# Side-chain swaps in a minibinder against a Flavobacterium response regulator

The target is a response regulator receiver domain-containing protein from Flavobacterium.

Target sequence: MKNIYFADDDPDDREIFAEIFYEMFPLAGLRLFENGKALMEALSVKPDPLPDLILLDLQMPLKDGFECLKEIRSCSEDIKDIRVIIFSTSGNPRTMERAFGMGADFYAVKPVSYSDLKFLIRRVMEIDWKDPHAGHGFLLS

Starting minibinder sequence: HHHHHHDRDQENRRRFLFILQKAAKKRLRGNGGLQEVVVPIFEELIENNDYDAAERLYRIVRSL

Predicted starting complex, target first:
């Protein structure tokens, strides 16, 4: 059973993601965080089980997505290896290069249509983490 | 009498566009002149079921 953490400061983004996610994957786990500080506090207690995947918005108050990514990759072996997908409105190549260099596993640009959002959530949940880049570039599309 | 899947898809697309309208309003905070023009255009496009145009408008707003 997959267990997903999603950190995003926009309550509407969290709500629509959660609705689609539970409709498509009713047996999977989802935990939502409204900012990077809340995400890192949850990880600091070393939850059992750890999340299988973190979806991470870049622009968040209190602690942004790059700060979270840096902290995750600096943690103990269990936490530092958690899969991280950046989920951002920014398609800027410099932003993607920075995320790649900081150890994000993938980068996804937030879609502008409902059907593309559903498709992206399916793509994320279907990643084979034994061979994650087979047929995929760093930018999920 | 609509087909349930068709009605649900149209409702969800419309609902998502209202979420994008709120995101556009938030993104344009601090530019009140532009916000006051763009938000009503969004509303009109959604009300007229011109969803493709509303999506294009949001893409423009996001690029600003």
């Amino acid at each position: 059973m997959k267990n997903i953490y999603f950190a995003d400061d926009d309550p509407d983004d969290r709500e629509i993601f959660a609705e689609i996610f539970y409709e498509m994957f009713p047996l999977a786990g989802l935990r939502l965080f409204e900012n990077g500080k809340a995400l890192m506090e949850a990880l600091s207690v070393k939850p059992d089980p750890l999340p299988d995947l973190i979806l991470l918005d870049l622009q968040m108050p209190l602690k942004d997505g790059f700060e979270c990514l840096k902290e995750i990759r600096s943690c103990s072996e269990d936490i530092k290896d958690i899969r991280v997908i950046i989920f951002s409105t920014s398609g800027n190549p410099r932003t993607m290069e920075r995320a790649f260099g900081m150890g994000a596993d993938f980068y996804a640009v937030k879609p502008v249509s409902y059907s593309d959002l559903k498709f992206l959530i399916r793509r994320v949940m279907e990643i084979d983490w034994k061979d994650p880049h087979a047929g995929h570039g760093f930018l999920l599309s | 009498h609509h087909h349930h899947h068709h009605d649900r898809d149209q409702e969800n697309r419309r609902r998502f566009l209202f979420i994008l309208q709120k995101a556009a309003k938030k993104r344009l905070r601090g530019n009140g002149g532009l916000q006051e023009v763009v938000v009503p255009i969004f509303e009109e496009l959604i009300e007229n079921n011109d969803y493709d145009a509303a999506e294009r408008l949001y893409r423009i707003v996001r690029s600003l």

All structures and effects on binding described here are computed, not measured by experiment.

## Trial 1: Ala23→Lys

The Ala23→Lys variant looks like a far better binder than the starting design in the predictions. Alanine, on the binder's first helix, makes no stable target contact, whereas lysine forms salt bridges with target Asp10 and Asp13. A long, positive side chain probably engages an acidic patch that a methyl group cannot reach. This variant becomes the working design.

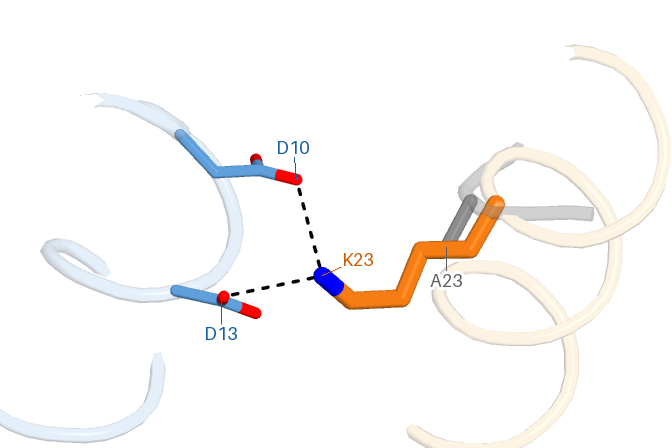
Ala23→Lys beside target Asp10 and Asp13, with the old side chain gray, the new one orange and target residues blue. Only one of the repeated predictions is pictured each time, with dashes for its possible hydrogen bonds; the description keeps to bonds found in a majority of the models.

## Trial 2: Asn12→Phe + Arg13→Leu

Asn12→Phe + Arg13→Leu, compared with the working design, is predicted to reduce affinity sharply. Both new first-helix side chains rest against target Tyr114, and phenylalanine also meets target Glu19, but the asparagine's hydrogen bond to Tyr114 disappears. Binder Asp9 also ends up near the like-charged target Glu23. Either change could contribute, and neither swap is kept.

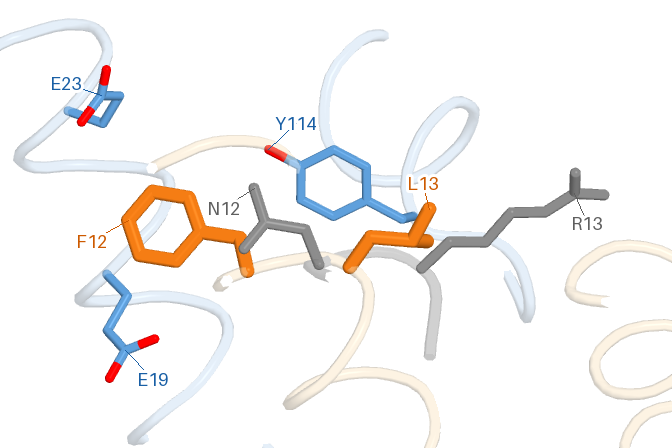
Asn12→Phe + Arg13→Leu with target Glu19, Glu23 and Tyr114.

## Trial 3: Ile19→Tyr + Lys22→Arg

Predicted binding after Ile19→Tyr + Lys22→Arg is better than that of the working design. On the first helix, tyrosine keeps isoleucine's contacts with target Asp12 and Ile16 and adds packing and a hydrogen bond with Asp13. Arginine retains the salt bridge to target Asp12 and now lies against it too.

Elsewhere, binder Lys26 pairs with target Asp10 and binder Asn12 bonds to target Glu23, while binder Arg15 loses a salt bridge to target Glu15. Fuller coverage of the acidic patch may explain the gain. Both swaps are carried forward.

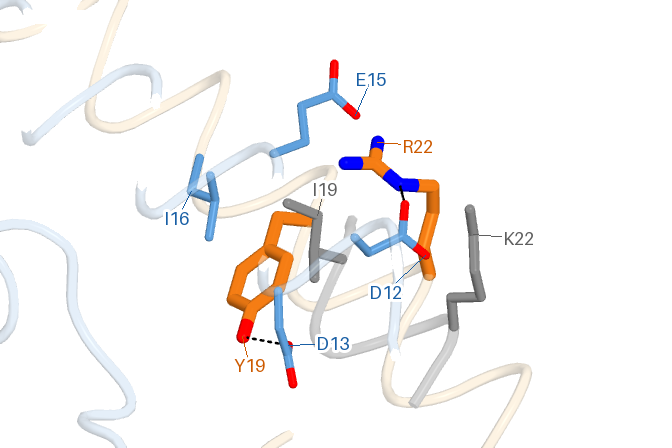
Ile19→Tyr + Lys22→Arg with target Asp12, Asp13, Glu15 and Ile16.

## Trial 4: Phe16→Val + Arg62→Asn

Modelled binding after Phe16→Val + Arg62→Asn deteriorates severely. In the working design, first-helix Phe16 sits among target Ile16, Val112, Ser113, Tyr114 and Leu117, while third-helix Arg62 touches target Thr89 and hydrogen-bonds to the backbone of Lys110. The variant cannot be placed reliably on the target, so its contacts are unknown. Shorter side chains may fall short at either site, and the pair is dropped.

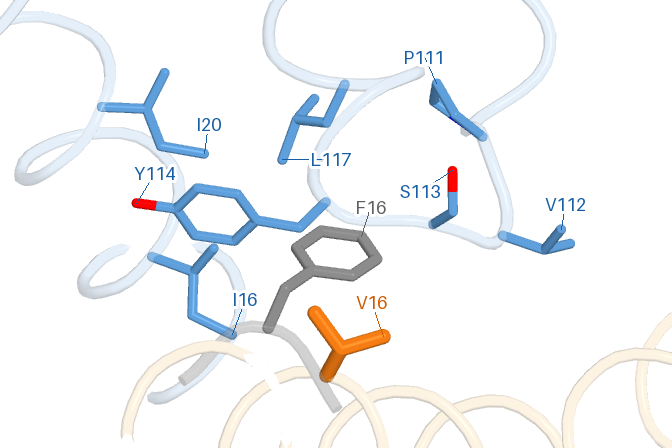
Phe16→Val amid target residues including Ile16, Val112, Tyr114 and Leu117.

## Trial 5: Arg13→Val

The Arg13→Val swap is expected to leave affinity about where it is. Valine leans on target Tyr114 from the first helix, as arginine does, although binder Asp9 loses its hydrogen bond to that tyrosine. The positive charge at binder position 13 thus seems dispensable. The working design keeps arginine.

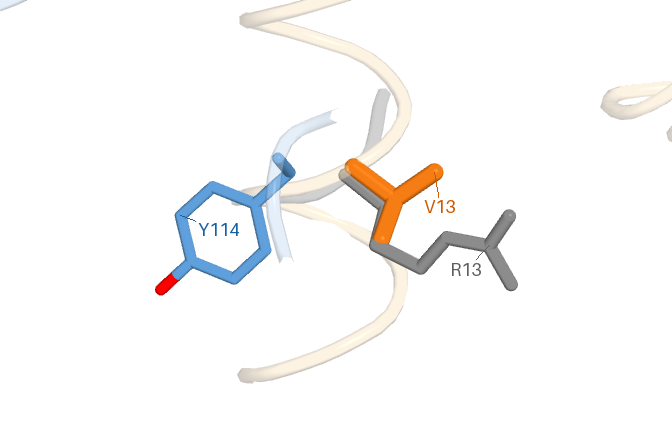
Arg13→Val beside target Tyr114.

## Trial 6: Asp9→Glu + Asn12→Met

The complex bearing Asp9→Glu + Asn12→Met is predicted to be tighter than with the working design. Glutamate preserves the hydrogen bond to target Tyr114 and the salt bridge to Lys118, and its longer chain adds packing against the tyrosine. Methionine gives up hydrogen bonds to target Glu23 and Tyr114 but extends its packing from Tyr114 to Glu19 and Ile20.

Binder Glu55 also gains a hydrogen bond to the backbone of target Tyr114, while binder Phe16 loses touch with target Leu117. Broader packing plausibly outweighs the losses, and both first-helix swaps enter the working design.

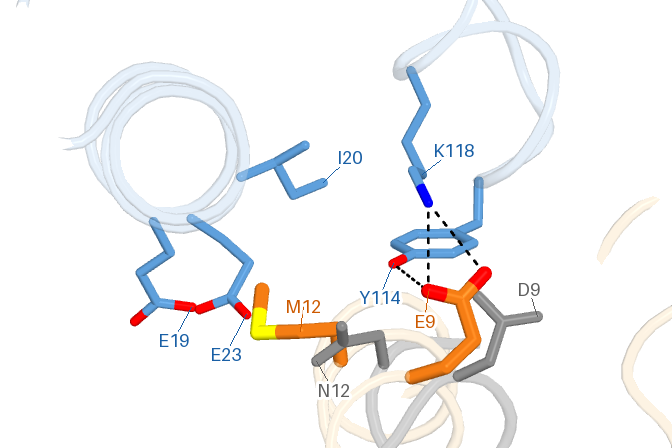
Asp9→Glu + Asn12→Met with target Glu19, Ile20, Glu23, Tyr114 and Lys118.

## Trial 7: Lys26→Arg

The Lys26→Arg variant, as modelled, looks like neither a better nor a worse binder than the working design. Either side chain reaches from the first helix to form salt bridges with target Asp10 and Asp12, suggesting that the two positive groups are interchangeable here. Lysine stays.

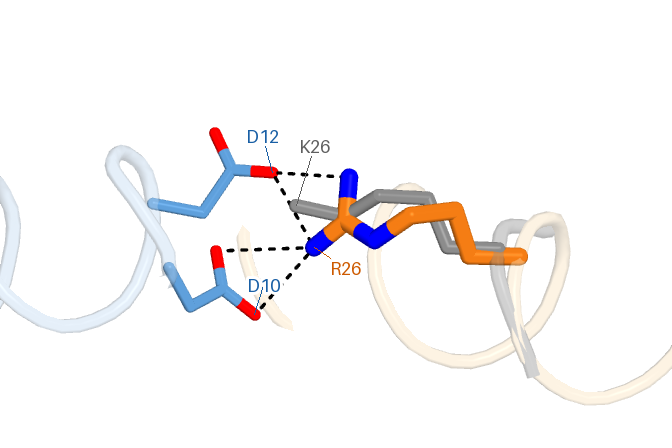
Lys26→Arg with target Asp10 and Asp12.

## Trial 8: His6→Ser + Lys26→Arg

His6→Ser + Lys26→Arg, compared with the working design, is predicted to preserve affinity. Arginine again reproduces lysine's salt bridges to target Asp10 and Asp12. Binder position 6, early in the first helix, has no lasting target contact as histidine or serine, which fits the lack of effect. Neither swap is adopted.

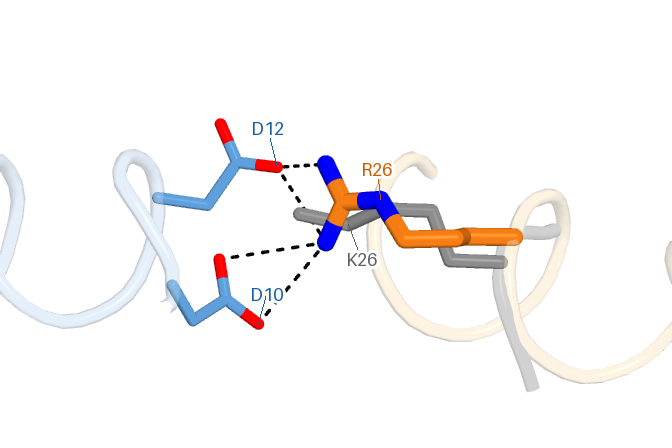
The Lys26→Arg swap of this pair beside target Asp10 and Asp12.

## Trial 9: Arg13→Asn + Phe16→Ile

Computed binding after Arg13→Asn + Phe16→Ile is far worse than that of the working design. Isoleucine touches the same target residues as phenylalanine, and asparagine trades packing on target Tyr114 for a bond to its backbone and contact with Ser113. However, the binder shifts, and despite some new contacts its Glu9 loses the bonds to target Tyr114 and Lys118. A branched side chain may seat the first helix differently from a flat ring, though the asparagine could also be responsible. Both are discarded.

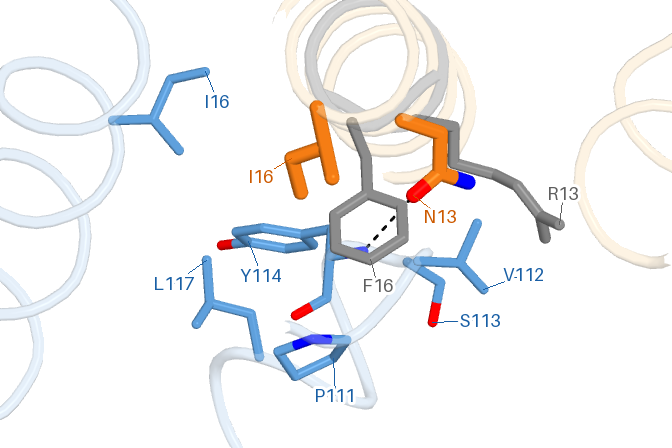
Arg13→Asn + Phe16→Ile near target Ile16, Val112, Ser113 and Tyr114, with the old binder laid onto the new pose.

## Trial 10: Phe16→Val + Arg62→Val

Predicted binding after Phe16→Val + Arg62→Val falls far below that of the working design, which is retained. No dependable arrangement of the complex emerges. The swaps remove both the ring lying between target Ile16 and Tyr114 and the side chain that bonds to the backbone of target Lys110, so their separate costs remain unresolved.

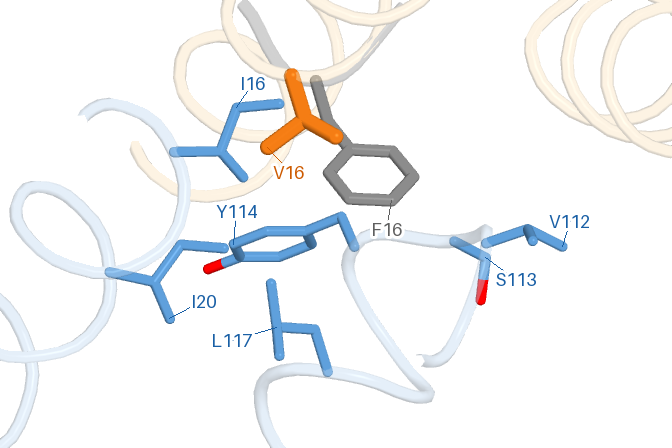
Phe16→Val with target Ile16, Ile20, Val112, Ser113, Tyr114 and Leu117.

## Trial 11: Glu9→Trp + Glu55→Arg

The Glu9→Trp + Glu55→Arg pair severely compromises predicted affinity. Tryptophan still touches target Tyr114 but forfeits the hydrogen bond to it and the salt bridge to Lys118. On the third helix, arginine meets target Val112 in place of glutamate's contacts with Ser113 and the Tyr114 backbone. This part of the target appears to prefer acidic hydrogen-bond acceptors at one or both positions, and both glutamates stay.

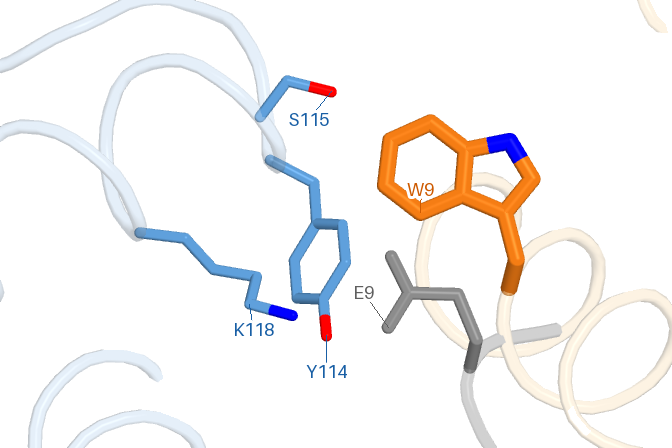
Glu9→Trp with target Tyr114, Ser115 and Lys118.

## Trial 12: Arg15→Leu + Glu55→Asn

The complex bearing Arg15→Leu + Glu55→Asn is expected to be much looser than with the working design. First-helix Arg15 only grazes target Ile16 and Glu19, whereas binder Glu55 engages target Ser113 and the Tyr114 backbone. That makes the glutamate the likelier loss, but the variant's placement is too uncertain to confirm it. Neither swap is kept.

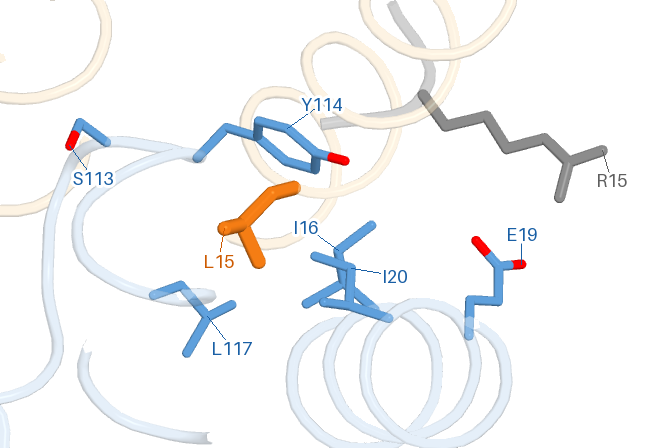
Arg15→Leu near target Ile16, Glu19 and Ile20, with the variant laid onto the earlier design's pose.

## Trial 13: Lys23→His + Glu55→Asp

The Lys23→His + Glu55→Asp variant looks like a far worse binder than the working design in the predictions, and it is set aside. Its bound position is unresolved, leaving only the old contacts as a guide. Mostly neutral histidine would be a poor substitute in lysine's salt bridges to target Asp10 and Asp13, and the shorter aspartate may not reach the backbone of target Tyr114.

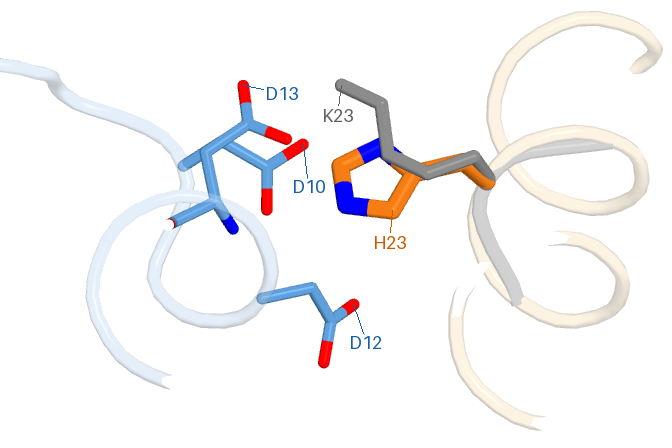
Lys23→His near target Asp10, Asp12 and Asp13, with the variant laid onto the earlier design's pose.

## Trial 14: Tyr19→Asn

Tyr19→Asn, compared with the working design, is predicted to reduce affinity greatly. Asparagine still touches target Asp12 and Ile16 and hydrogen-bonds to Asp13, but no longer packs against Asp13. Some contacts form elsewhere, while binder Glu9 loses its hydrogen bond to target Tyr114 and binder Met12 leaves target Ile20. The bond to Asp13 alone seems insufficient without the ring's broad surface, and tyrosine stays.

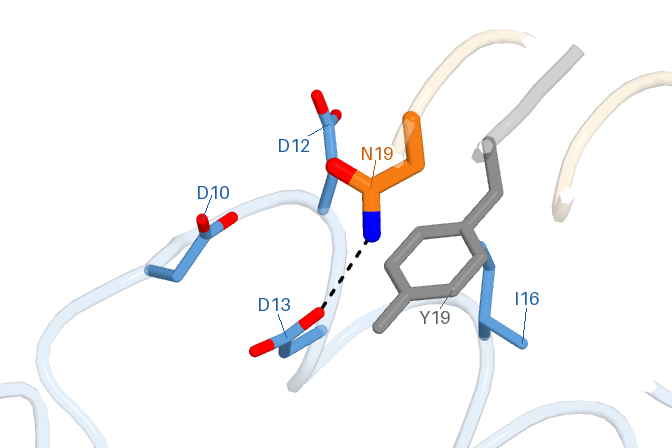
Tyr19→Asn with target Asp10, Asp12, Asp13 and Ile16.

## Trial 15: Arg15→Lys

Modelled binding after Arg15→Lys is on par with that of the working design. Lysine forms a salt bridge with target Glu19, which arginine merely brushes. The contacts do not explain why this brings no clear benefit, and the swap is not carried forward.

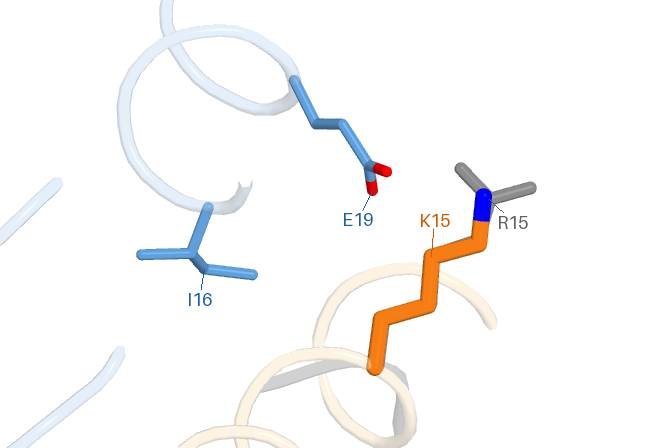
Arg15→Lys with target Ile16 and Glu19.

## Trial 16: Glu9→Ile + Tyr19→Gln

Computed binding after Glu9→Ile + Tyr19→Gln deteriorates steeply, and the working design stands. The variant yields no trustworthy bound structure. Isoleucine cannot supply glutamate's polar bonds to target Tyr114 and Lys118, and glutamine lacks the ring that covers target Asp12, Asp13 and Ile16, so either swap could be costly.

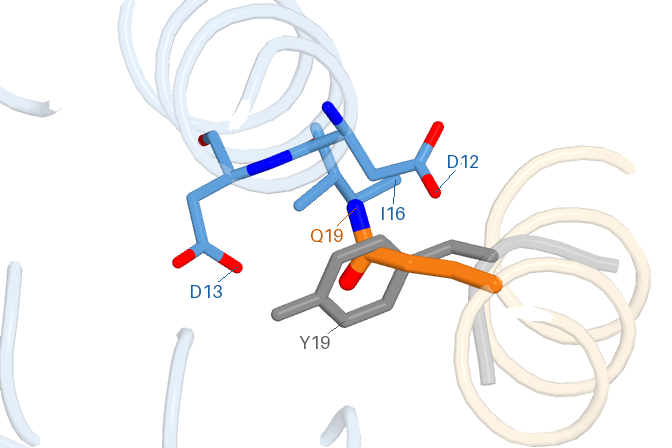
Tyr19→Gln with target Asp12, Asp13 and Ile16.

## Trial 17: Met12→Gln + Ser63→Ala

The Met12→Gln + Ser63→Ala pair leaves predicted affinity essentially intact. Like methionine, glutamine lies against target Glu19, Ile20 and Tyr114, and it gains a hydrogen bond to Tyr114 as binder Glu9 loses one. Length and flexibility may therefore matter more here than hydrophobicity. Third-helix position 63 makes no persistent target contact in either form. The working design is unchanged.

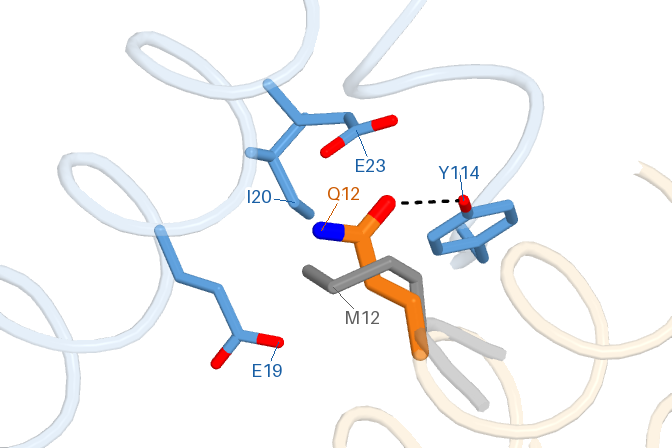
Met12→Gln with target Glu19, Ile20, Glu23 and Tyr114.

## Trial 18: Phe16→Ser

The complex bearing Phe16→Ser is predicted to be far looser than with the working design, and its geometry cannot be assigned with confidence. Small, polar serine presumably leaves bare the surface that phenylalanine covers across target Ile16, Val112, Ser113 and Tyr114. Because this swap is made alone, it points directly to the importance of binder Phe16, which is retained.

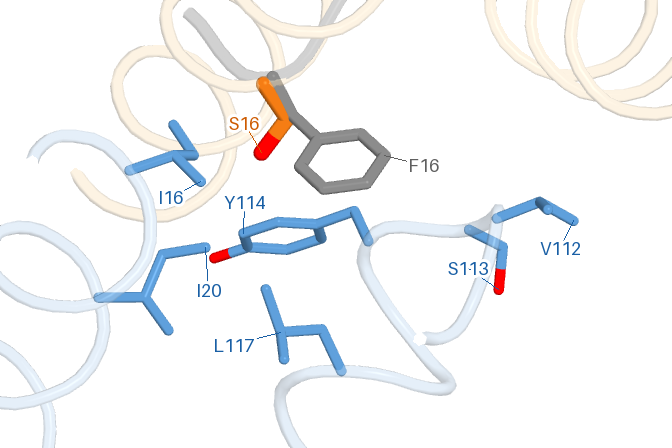
Phe16→Ser near target Ile16, Val112, Ser113 and Tyr114, with the variant laid onto the earlier design's pose.

## The final design and what the target favors

The best design comes from trial 6 and carries Asp9→Glu + Asn12→Met + Ile19→Tyr + Lys22→Arg + Ala23→Lys. It is predicted to bind far better than the starting design, through a confidently modelled interface.

Final sequence: HHHHHHDREQEMRRRFLFYLQRKAKKRLRGNGGLQEVVVPIFEELIENNDYDAAERLYRIVRSL

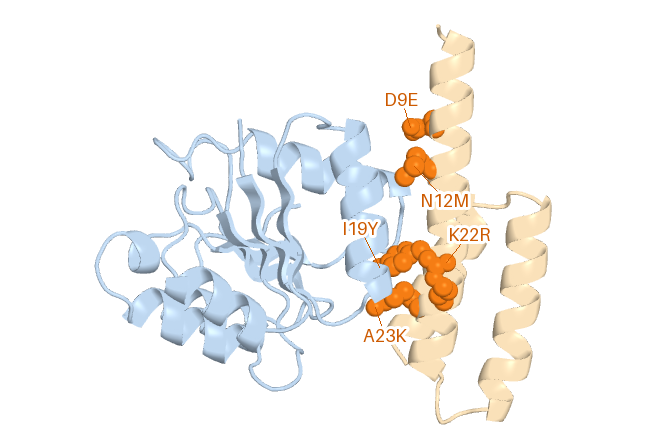
The final complex, with the target pale blue, the binder pale orange and side chains that differ from the start as orange spheres.

The predictions favor a binder whose first helix carries most of the interface, centered on two aromatic rings. Binder Phe16 covers target Ile16 and the stretch from Val112 to Tyr114, while binder Tyr19 combines packing with a hydrogen bond to target Asp13. Long, positive side chains at binder positions 22, 23 and 26 complement target Asp10, Asp12 and Asp13, with Lys23 the only gain isolated by a single swap.

Around target Tyr114, the predictions favor glutamate at binder position 9 and a long, flexible methionine or glutamine at position 12. From the third helix, Glu55 and Arg62 hydrogen-bond to the target backbone, although evidence for these four positions comes only from paired swaps. The binder tolerates valine at 13, lysine at 15 and arginine at 26. The changes to avoid are shrinking either central ring and, less certainly, giving up the charge or reach of binder Glu9, Lys23, Glu55 or Arg62.